# Mutating a nanobody against a DUF1844 protein

Our target is a DUF1844 domain-containing protein from Nitrospirota.

Target sequence: MAESDAAHQAPAFPVTFSSFVISLGSSSLMLMGEKLDPQQQAVPVNLPQAKEIIDLLSVLEEKTKGNLTSEEQTVLRDMLYALRMKYVSLSSGK

Starting nanobody, numbered sequentially along the chain: QVQLVESGGGVVQAGGSLRLSCAASGSGFIIPRMAWYRQAPGNVRRLVAAISQSGGSTNYEDSVRGRFTISRDNAENTVSLQMNSLKPEDTAIYYCNVRIIDFSPGRYGDSWGQGTQVTVSS

Every structure and binding outcome here is a prediction from a modelled interface, not a measurement.

## Step 1: Q53N and P105A

We begin with two binder loops. Gln53, in CDR2, rests against the target's Tyr81 and becomes the shorter asparagine. Pro105, in CDR3, has no lasting contact and becomes alanine.

Predicted affinity rises, and this becomes our working design. Asn53 only grazes Tyr81, and Ala105 brushes the target's Phe13. These faint contacts explain little, and we cannot credit either mutation alone.

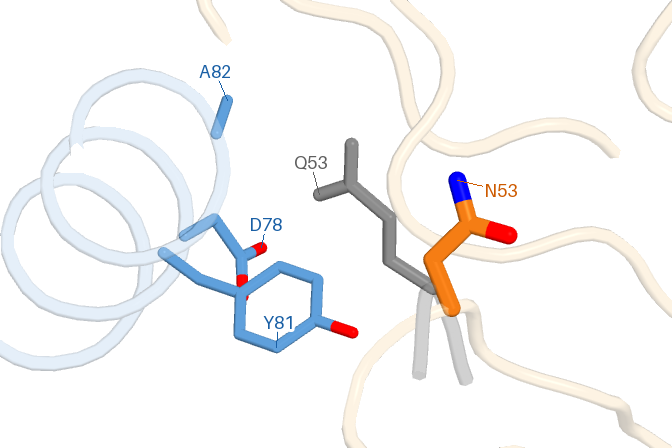
Q53N, with the old side chain in gray, the new one in orange, and target residues Asp78, Tyr81 and Ala82 in blue. Only one of the repeated predictions is pictured each time, with dashes for its possible hydrogen bonds; the text follows the consensus of the predictions, so the two can differ.

## Step 2: S104V

Next, Ser104 in CDR3, just within reach of the target's Phe13, becomes valine.

Predicted binding is stronger, so we keep it. Val104 lightly touches the target's Leu36 as well as Phe13. A small nonpolar side chain may suit these greasy neighbours better than a hydroxyl does.

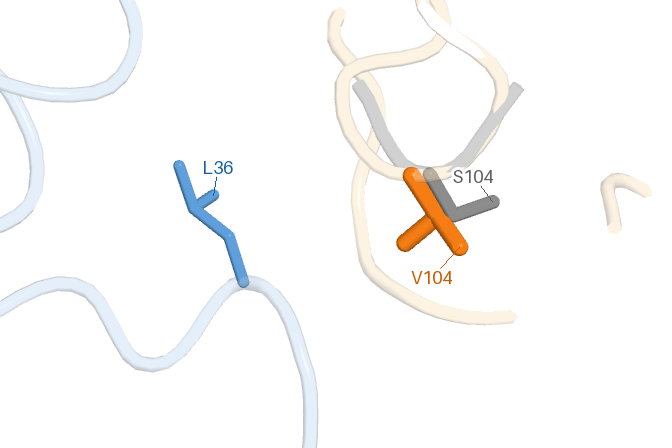
S104V beside the target's Leu36.

## Step 3: D102S and F103Y

Staying in CDR3, we remove the charge of Asp102, which grazes the target's Ile22. We also add a hydroxyl to Phe103, which nestles among the target's Ile22, Ser26, Leu29, Leu36 and Met79.

Predicted affinity falls sharply, and we drop the pair. The model cannot place this binder reliably. Burying a hydroxyl in a mostly hydrophobic patch could be costly, though losing the aspartate may matter too.

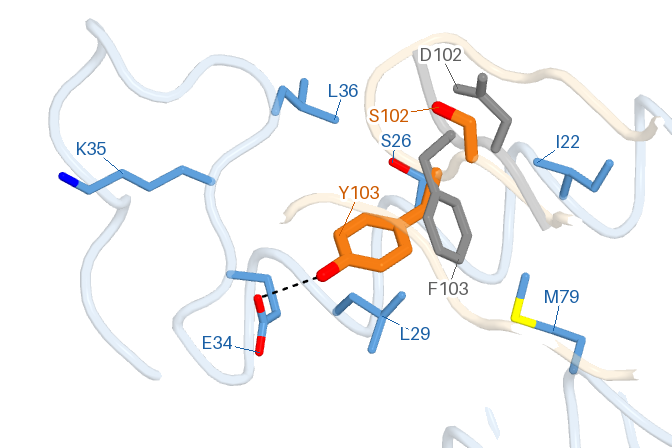
F103Y and D102S, with target residues including Ile22, Ser26, Leu29, Leu36 and Met79.

## Step 4: I30L and Y108F

Ile30, in CDR1, brushes the target's Ala82 and becomes leucine. Tyr108, in CDR3, lies against the target's Glu71, Thr74 and Val75 and hydrogen-bonds to Asp78; it loses its hydroxyl.

The pair is predicted to be very harmful and is discarded. The binder shifts, bringing Leu30 onto the target's Ile22 and Val75. Phe108 moves to the target's Ser26, Leu29, Met30 and Glu34 through Leu36, with a backbone hydrogen bond to Glu34. Perhaps the bond to Asp78 helps fix the original orientation, but this step doesn't isolate it.

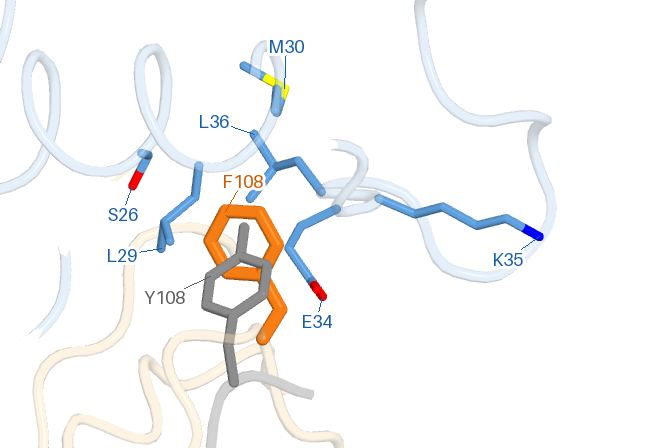
Y108F near target residues Ser26, Leu29, Met30, Glu34 and Leu36, with the old binder laid onto the new pose.

## Step 5: I101M and Y108R

Now CDR3's Ile101, which contacts the target's Ile22, Asp78 and Met79, becomes methionine. Tyr108, the binder's hydrogen-bond partner for Asp78, becomes arginine.

Predicted binding is far weaker, and the working design stands. No dependable arrangement emerges. You might expect arginine to pair with aspartate, but it may be a poor substitute for a ring lying on the target's Val75, and the flexible methionine may add its own cost.

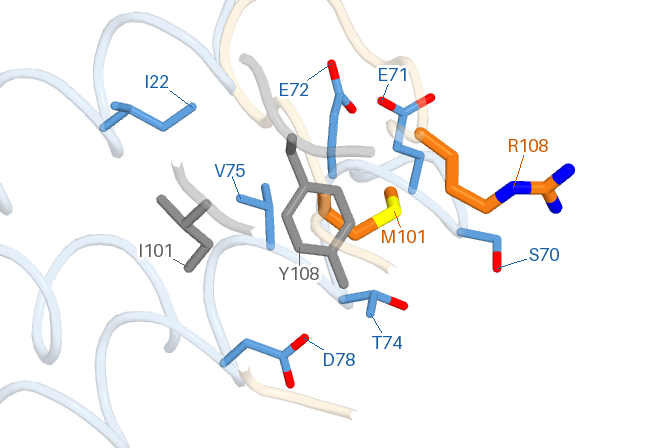
Y108R and I101M laid onto the earlier pose, near target residues Ile22, Glu71, Thr74, Val75 and Asp78.

## Step 6: G55P, I101L and F103L

Gly55, in CDR2, has no steady partner and becomes proline. In CDR3, Ile101 and Phe103, which both touch the target's Ile22 and Met79 among other residues, each become leucine.

Predicted affinity rises substantially, and all three enter the working design. Notice that the leucines touch less: Leu101 keeps the target's Ile22, and Leu103 keeps Ile22 and Leu36. The binder's Tyr108 also leaves the target's Glu71.

The gains lie in CDR1, where Gly28 forms a backbone-to-backbone hydrogen bond with the target's Lys35, and Ile30 settles against the target's Asp78 and Met79. A slimmer CDR3 may let CDR1 seat closer, and proline may stiffen CDR2, but we cannot divide the credit.

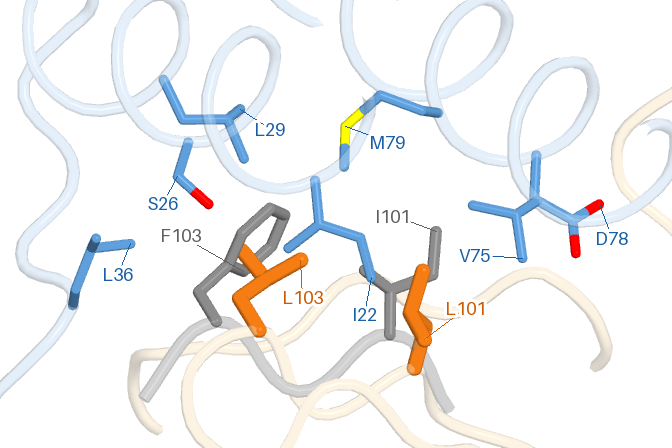
F103L and I101L, with target residues including Ile22, Leu36, Asp78 and Met79.

## Step 7: S27R and L101M

Ser27, in CDR1, skims the target loop from Lys35 to Pro38 and becomes arginine. The binder's Leu101, resting on the target's Ile22, becomes methionine.

Predicted affinity falls steeply, so neither stays. Met101 reaches more of the target, adding Val75, Asp78 and Met79. However, the binder's Leu103 trades the target's Ile22 for Ser26 and Leu29, while CDR1 loses both the Gly28 hydrogen bond and Ile30's contact with Asp78. Extra contact at one position seems to come at its neighbours' expense.

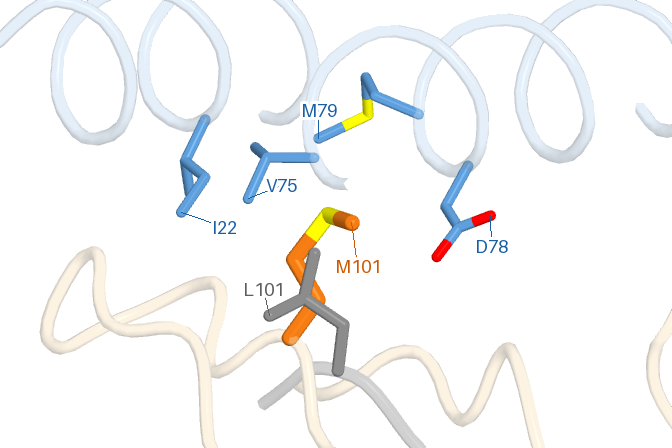
L101M among target residues Ile22, Val75, Asp78 and Met79.

## Step 8: G56S

Gly56, a CDR2 residue with no persistent target contact, becomes serine.

The mutation is predicted to be harmless, with no clear gain, so we retain glycine. Ser56 finds no partner either, which may explain the tolerance. The backbone hydrogen bond from the binder's Asn53 to the target's Tyr81 disappears at little apparent cost.

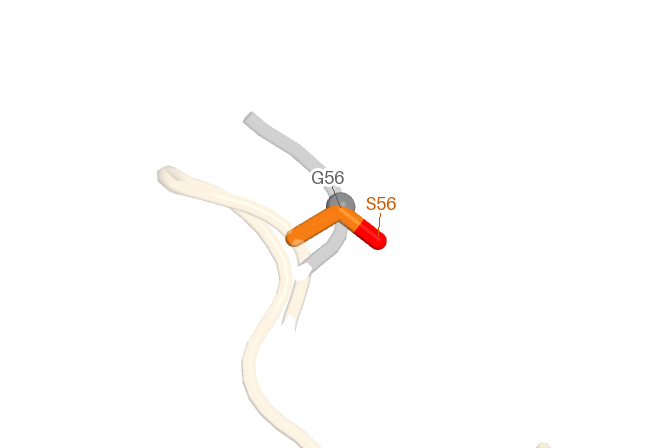
G56S, with no target residue close enough to draw.

## Step 9: N53Q, R99K and L103W

Here the binder's Asn53, which leans on and hydrogen-bonds to the target's Tyr81, returns to glutamine. In CDR3, Arg99 has no steady contact and becomes lysine, while Leu103, against the target's Ile22 and Leu36, becomes tryptophan.

Together they are predicted to be very harmful, and we set them aside. With no trustworthy structure, we can only suspect that tryptophan is too bulky here; the other mutations may contribute.

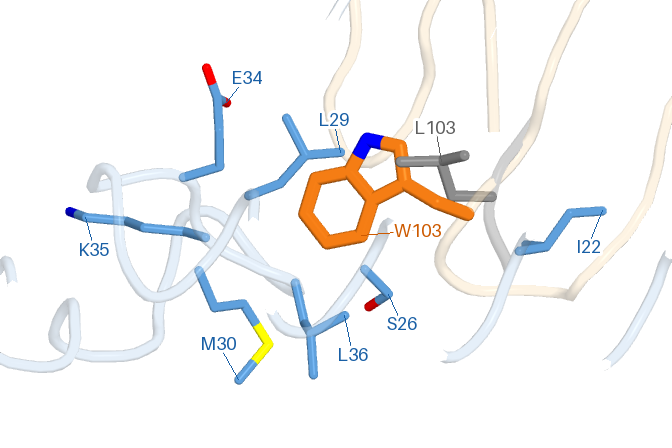
L103W, with target residues including Ile22, Ser26, Leu29 and Leu36.

## Step 10: G28S, V104F and Y108M

The binder's Gly28, bonded to the target's Lys35 backbone, becomes serine. Val104, grazing the target's Leu36, becomes phenylalanine. Tyr108, on the target's Val75 and Asp78, becomes methionine.

Predicted binding is much weaker, and we keep none of them. The binder sits differently, with Ser28 and Phe104 disengaged. Met108 meets the target's Ser26, Leu29 and Leu36 and makes a backbone hydrogen bond to Glu34. Disturbing two hydrogen-bonding positions at once plausibly undoes the old orientation.

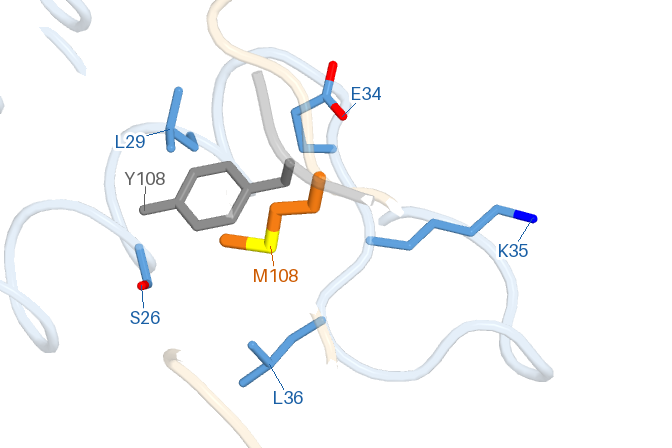
Y108M near target residues Ser26, Leu29, Glu34 and Leu36, with the old binder laid onto the new pose.

## Step 11: S27L and G28F

Consider CDR1 alone. Ser27 skirts the target's Lys35 loop and Gly28 bonds to its backbone; both receive large hydrophobic side chains.

Predicted affinity falls a long way, leaving the working design unchanged. Leu27 only brushes Lys35, and Phe28 lies against the target's Leu36 without the hydrogen bond. Glycine may allow a close backbone approach that side-chain packing cannot replace.

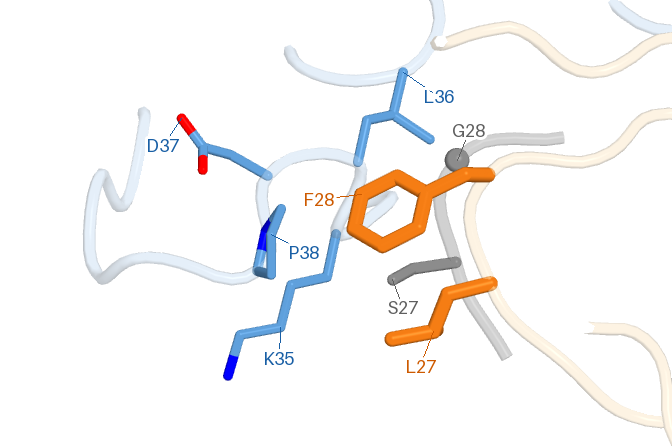
G28F and S27L beside target residues Lys35, Leu36, Asp37 and Pro38.

## Step 12: Y108W

Now the binder's Tyr108, which covers the target's Val75 and bonds to Asp78, changes by itself to tryptophan.

Predicted binding is weaker, so tyrosine stays. The binder adopts another pose, with Trp108 against the target's Ser26, Leu29, Glu34 and Leu36. An aromatic ring alone appears insufficient; tyrosine's size and hydroxyl probably fit the original site together.

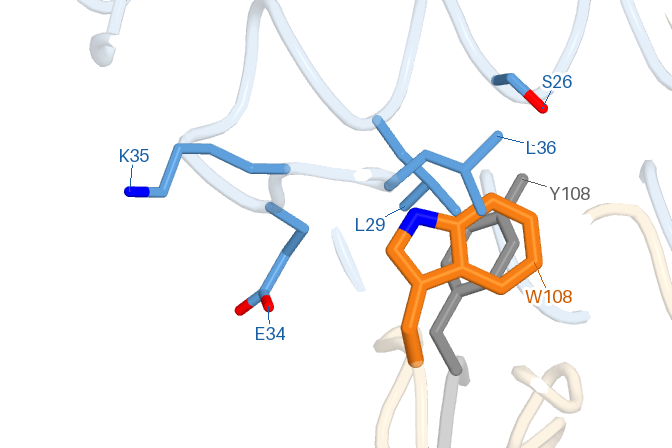
Y108W near target residues Ser26, Leu29, Glu34 and Leu36, with the old binder laid onto the new pose.

## Step 13: G106L

Gly106, in CDR3, makes glancing contact with the target's Ile22 and becomes leucine.

This is predicted to be harmful and is not carried forward. Leu106 engages the target's Ser19 and Ile22, and the binder's Tyr108 gains a hydrogen bond to the target's Thr74 backbone. But the binder's Leu103 slides from Ile22 to the target's Ser26 and Leu29, and its Ile30 loses the target's Asp78. The new leucine may compete for an already occupied surface.

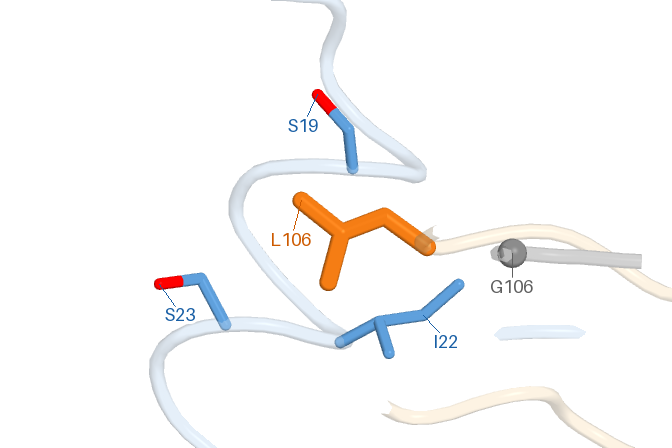
G106L beside target residues Ser19, Ile22 and Ser23.

## Step 14: L103K

The binder's Leu103, touching the target's Ile22 and Leu36, becomes lysine.

Predicted affinity falls heavily, and we keep leucine. The model finds no convincing placement. The likely problem is that a charge must shed water to enter this hydrophobic patch and gets little in return.

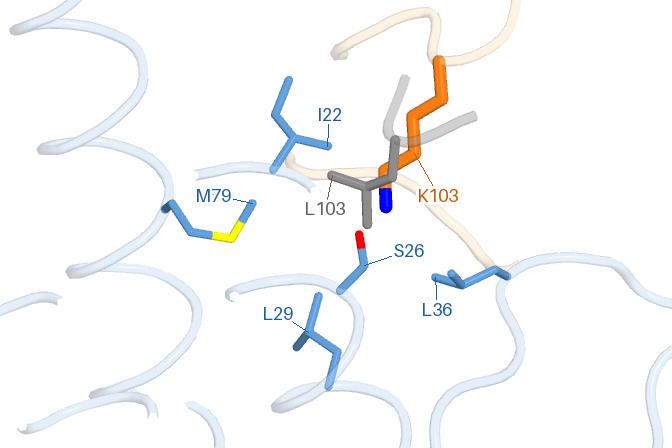
L103K laid onto the earlier pose, among target residues Ile22, Ser26, Leu29, Leu36 and Met79.

## Step 15: S27Y, N53Y and L101R

All three binder loops change here. Ser27, by the target's Lys35 loop, and Asn53, on the target's Tyr81, become tyrosines. Leu101, on the target's Ile22, becomes arginine.

Predicted binding is weaker, and we pass over this set. The binder repositions: Tyr27 hydrogen-bonds to the target's Ser26 and touches Leu29, while Tyr53 bonds to the target's Thr16 and touches Ser18, Ile22 and Glu71. Arg101 meets the target's Ser23. These new contacts apparently fail to repay the loss of the old arrangement.

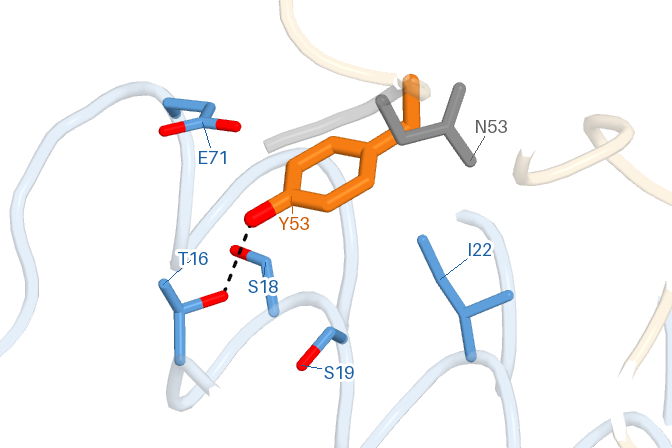
N53Y near target residues Thr16, Ser18, Ile22 and Glu71, with the old binder laid onto the new pose.

## Step 16: P32K, L101G and Y108R

The binder's Pro32, in CDR1, and Tyr108 both contact the target's Asp78; they become lysine and arginine. Leu101 becomes glycine, losing the side chain that meets the target's Ile22.

The combination is predicted to be severely harmful and is rejected. No reliable complex results. Positive charges near an aspartate seemingly cannot make up for so much lost nonpolar packing.

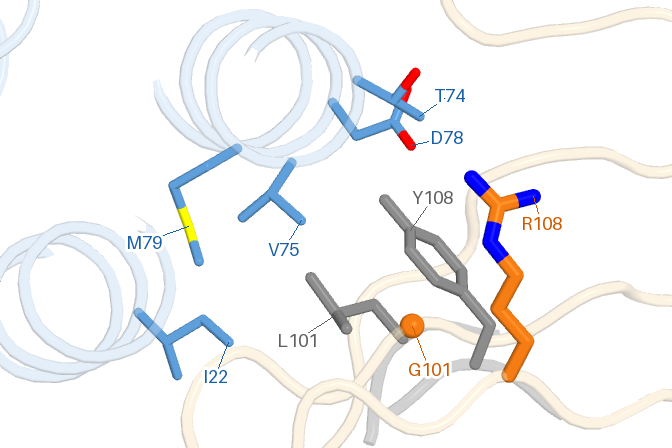
Y108R and L101G laid onto the earlier pose, near target residues Ile22, Val75, Asp78 and Met79.

## Step 17: S27D and N53Y

The binder's Ser27, lightly touching the target from Lys35 to Pro38, becomes aspartate. Asn53, against the target's Tyr81, becomes tyrosine.

Predicted binding is far weaker, and neither is kept. The binder's placement is uncertain, so explanations are tentative: Asp27 might repel the target's Asp37, or Tyr53 might crowd Tyr81.

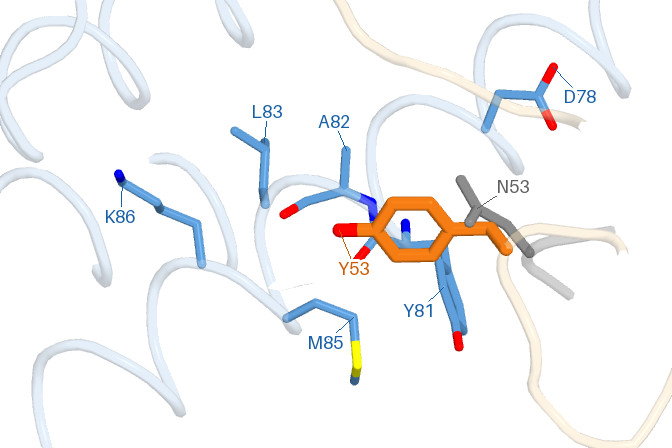
N53Y laid onto the earlier pose, near target residues Asp78, Tyr81, Ala82 and Met85.

## The design with Q53N, G55P, I101L, F103L, S104V and P105A

Our best design combines steps 1, 2 and 6, and its predicted binding is far stronger than the starting nanobody's.

Final sequence: QVQLVESGGGVVQAGGSLRLSCAASGSGFIIPRMAWYRQAPGNVRRLVAAISNSPGSTNYEDSVRGRFTISRDNAENTVSLQMNSLKPEDTAIYYCNVRILDLVAGRYGDSWGQGTQVTVSS

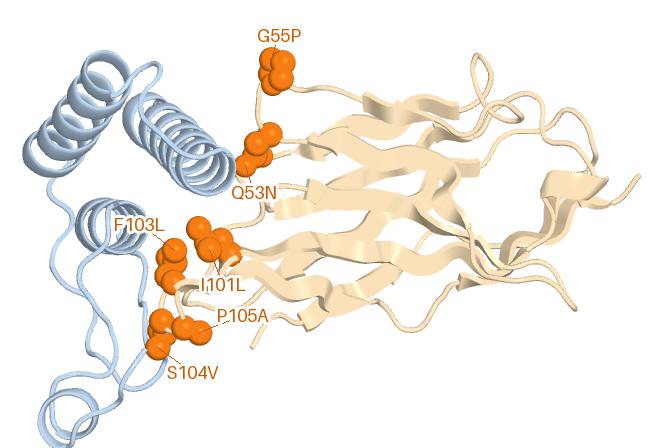
The final complex, with the target in pale blue, the binder in pale orange and side chains that differ from the start as orange spheres.

So what does this target want? In CDR3, the predictions favor medium-sized hydrophobic side chains: Leu101 on the target's Ile22, Leu103 between Ile22 and the target's Leu36, and Val104 at the edge. They also favor tyrosine at binder position 108, lying on the target's Val75 and hydrogen-bonding to Asp78. Every variant that replaces it has an altered or uncertain pose.

In CDR1, they favor Gly28 against the backbone of the target's Lys35, nonpolar Ile30 on the target helix at Asp78, Met79 and Ala82, and Pro32 beside Asp78. In CDR2, compact polar residues complete the modelled interface, with Asn53 on the target's Tyr81 and Ser54 on the target's Arg77.

The predictions argue against lysine at binder position 103 and added bulk at 106. Less directly, because those mutations come in groups, they discourage large or charged residues at 27, any replacement of Gly28, and bulky rings at 53 and 103. Above all, they favor keeping the three loops seated together over adding contacts at any one position.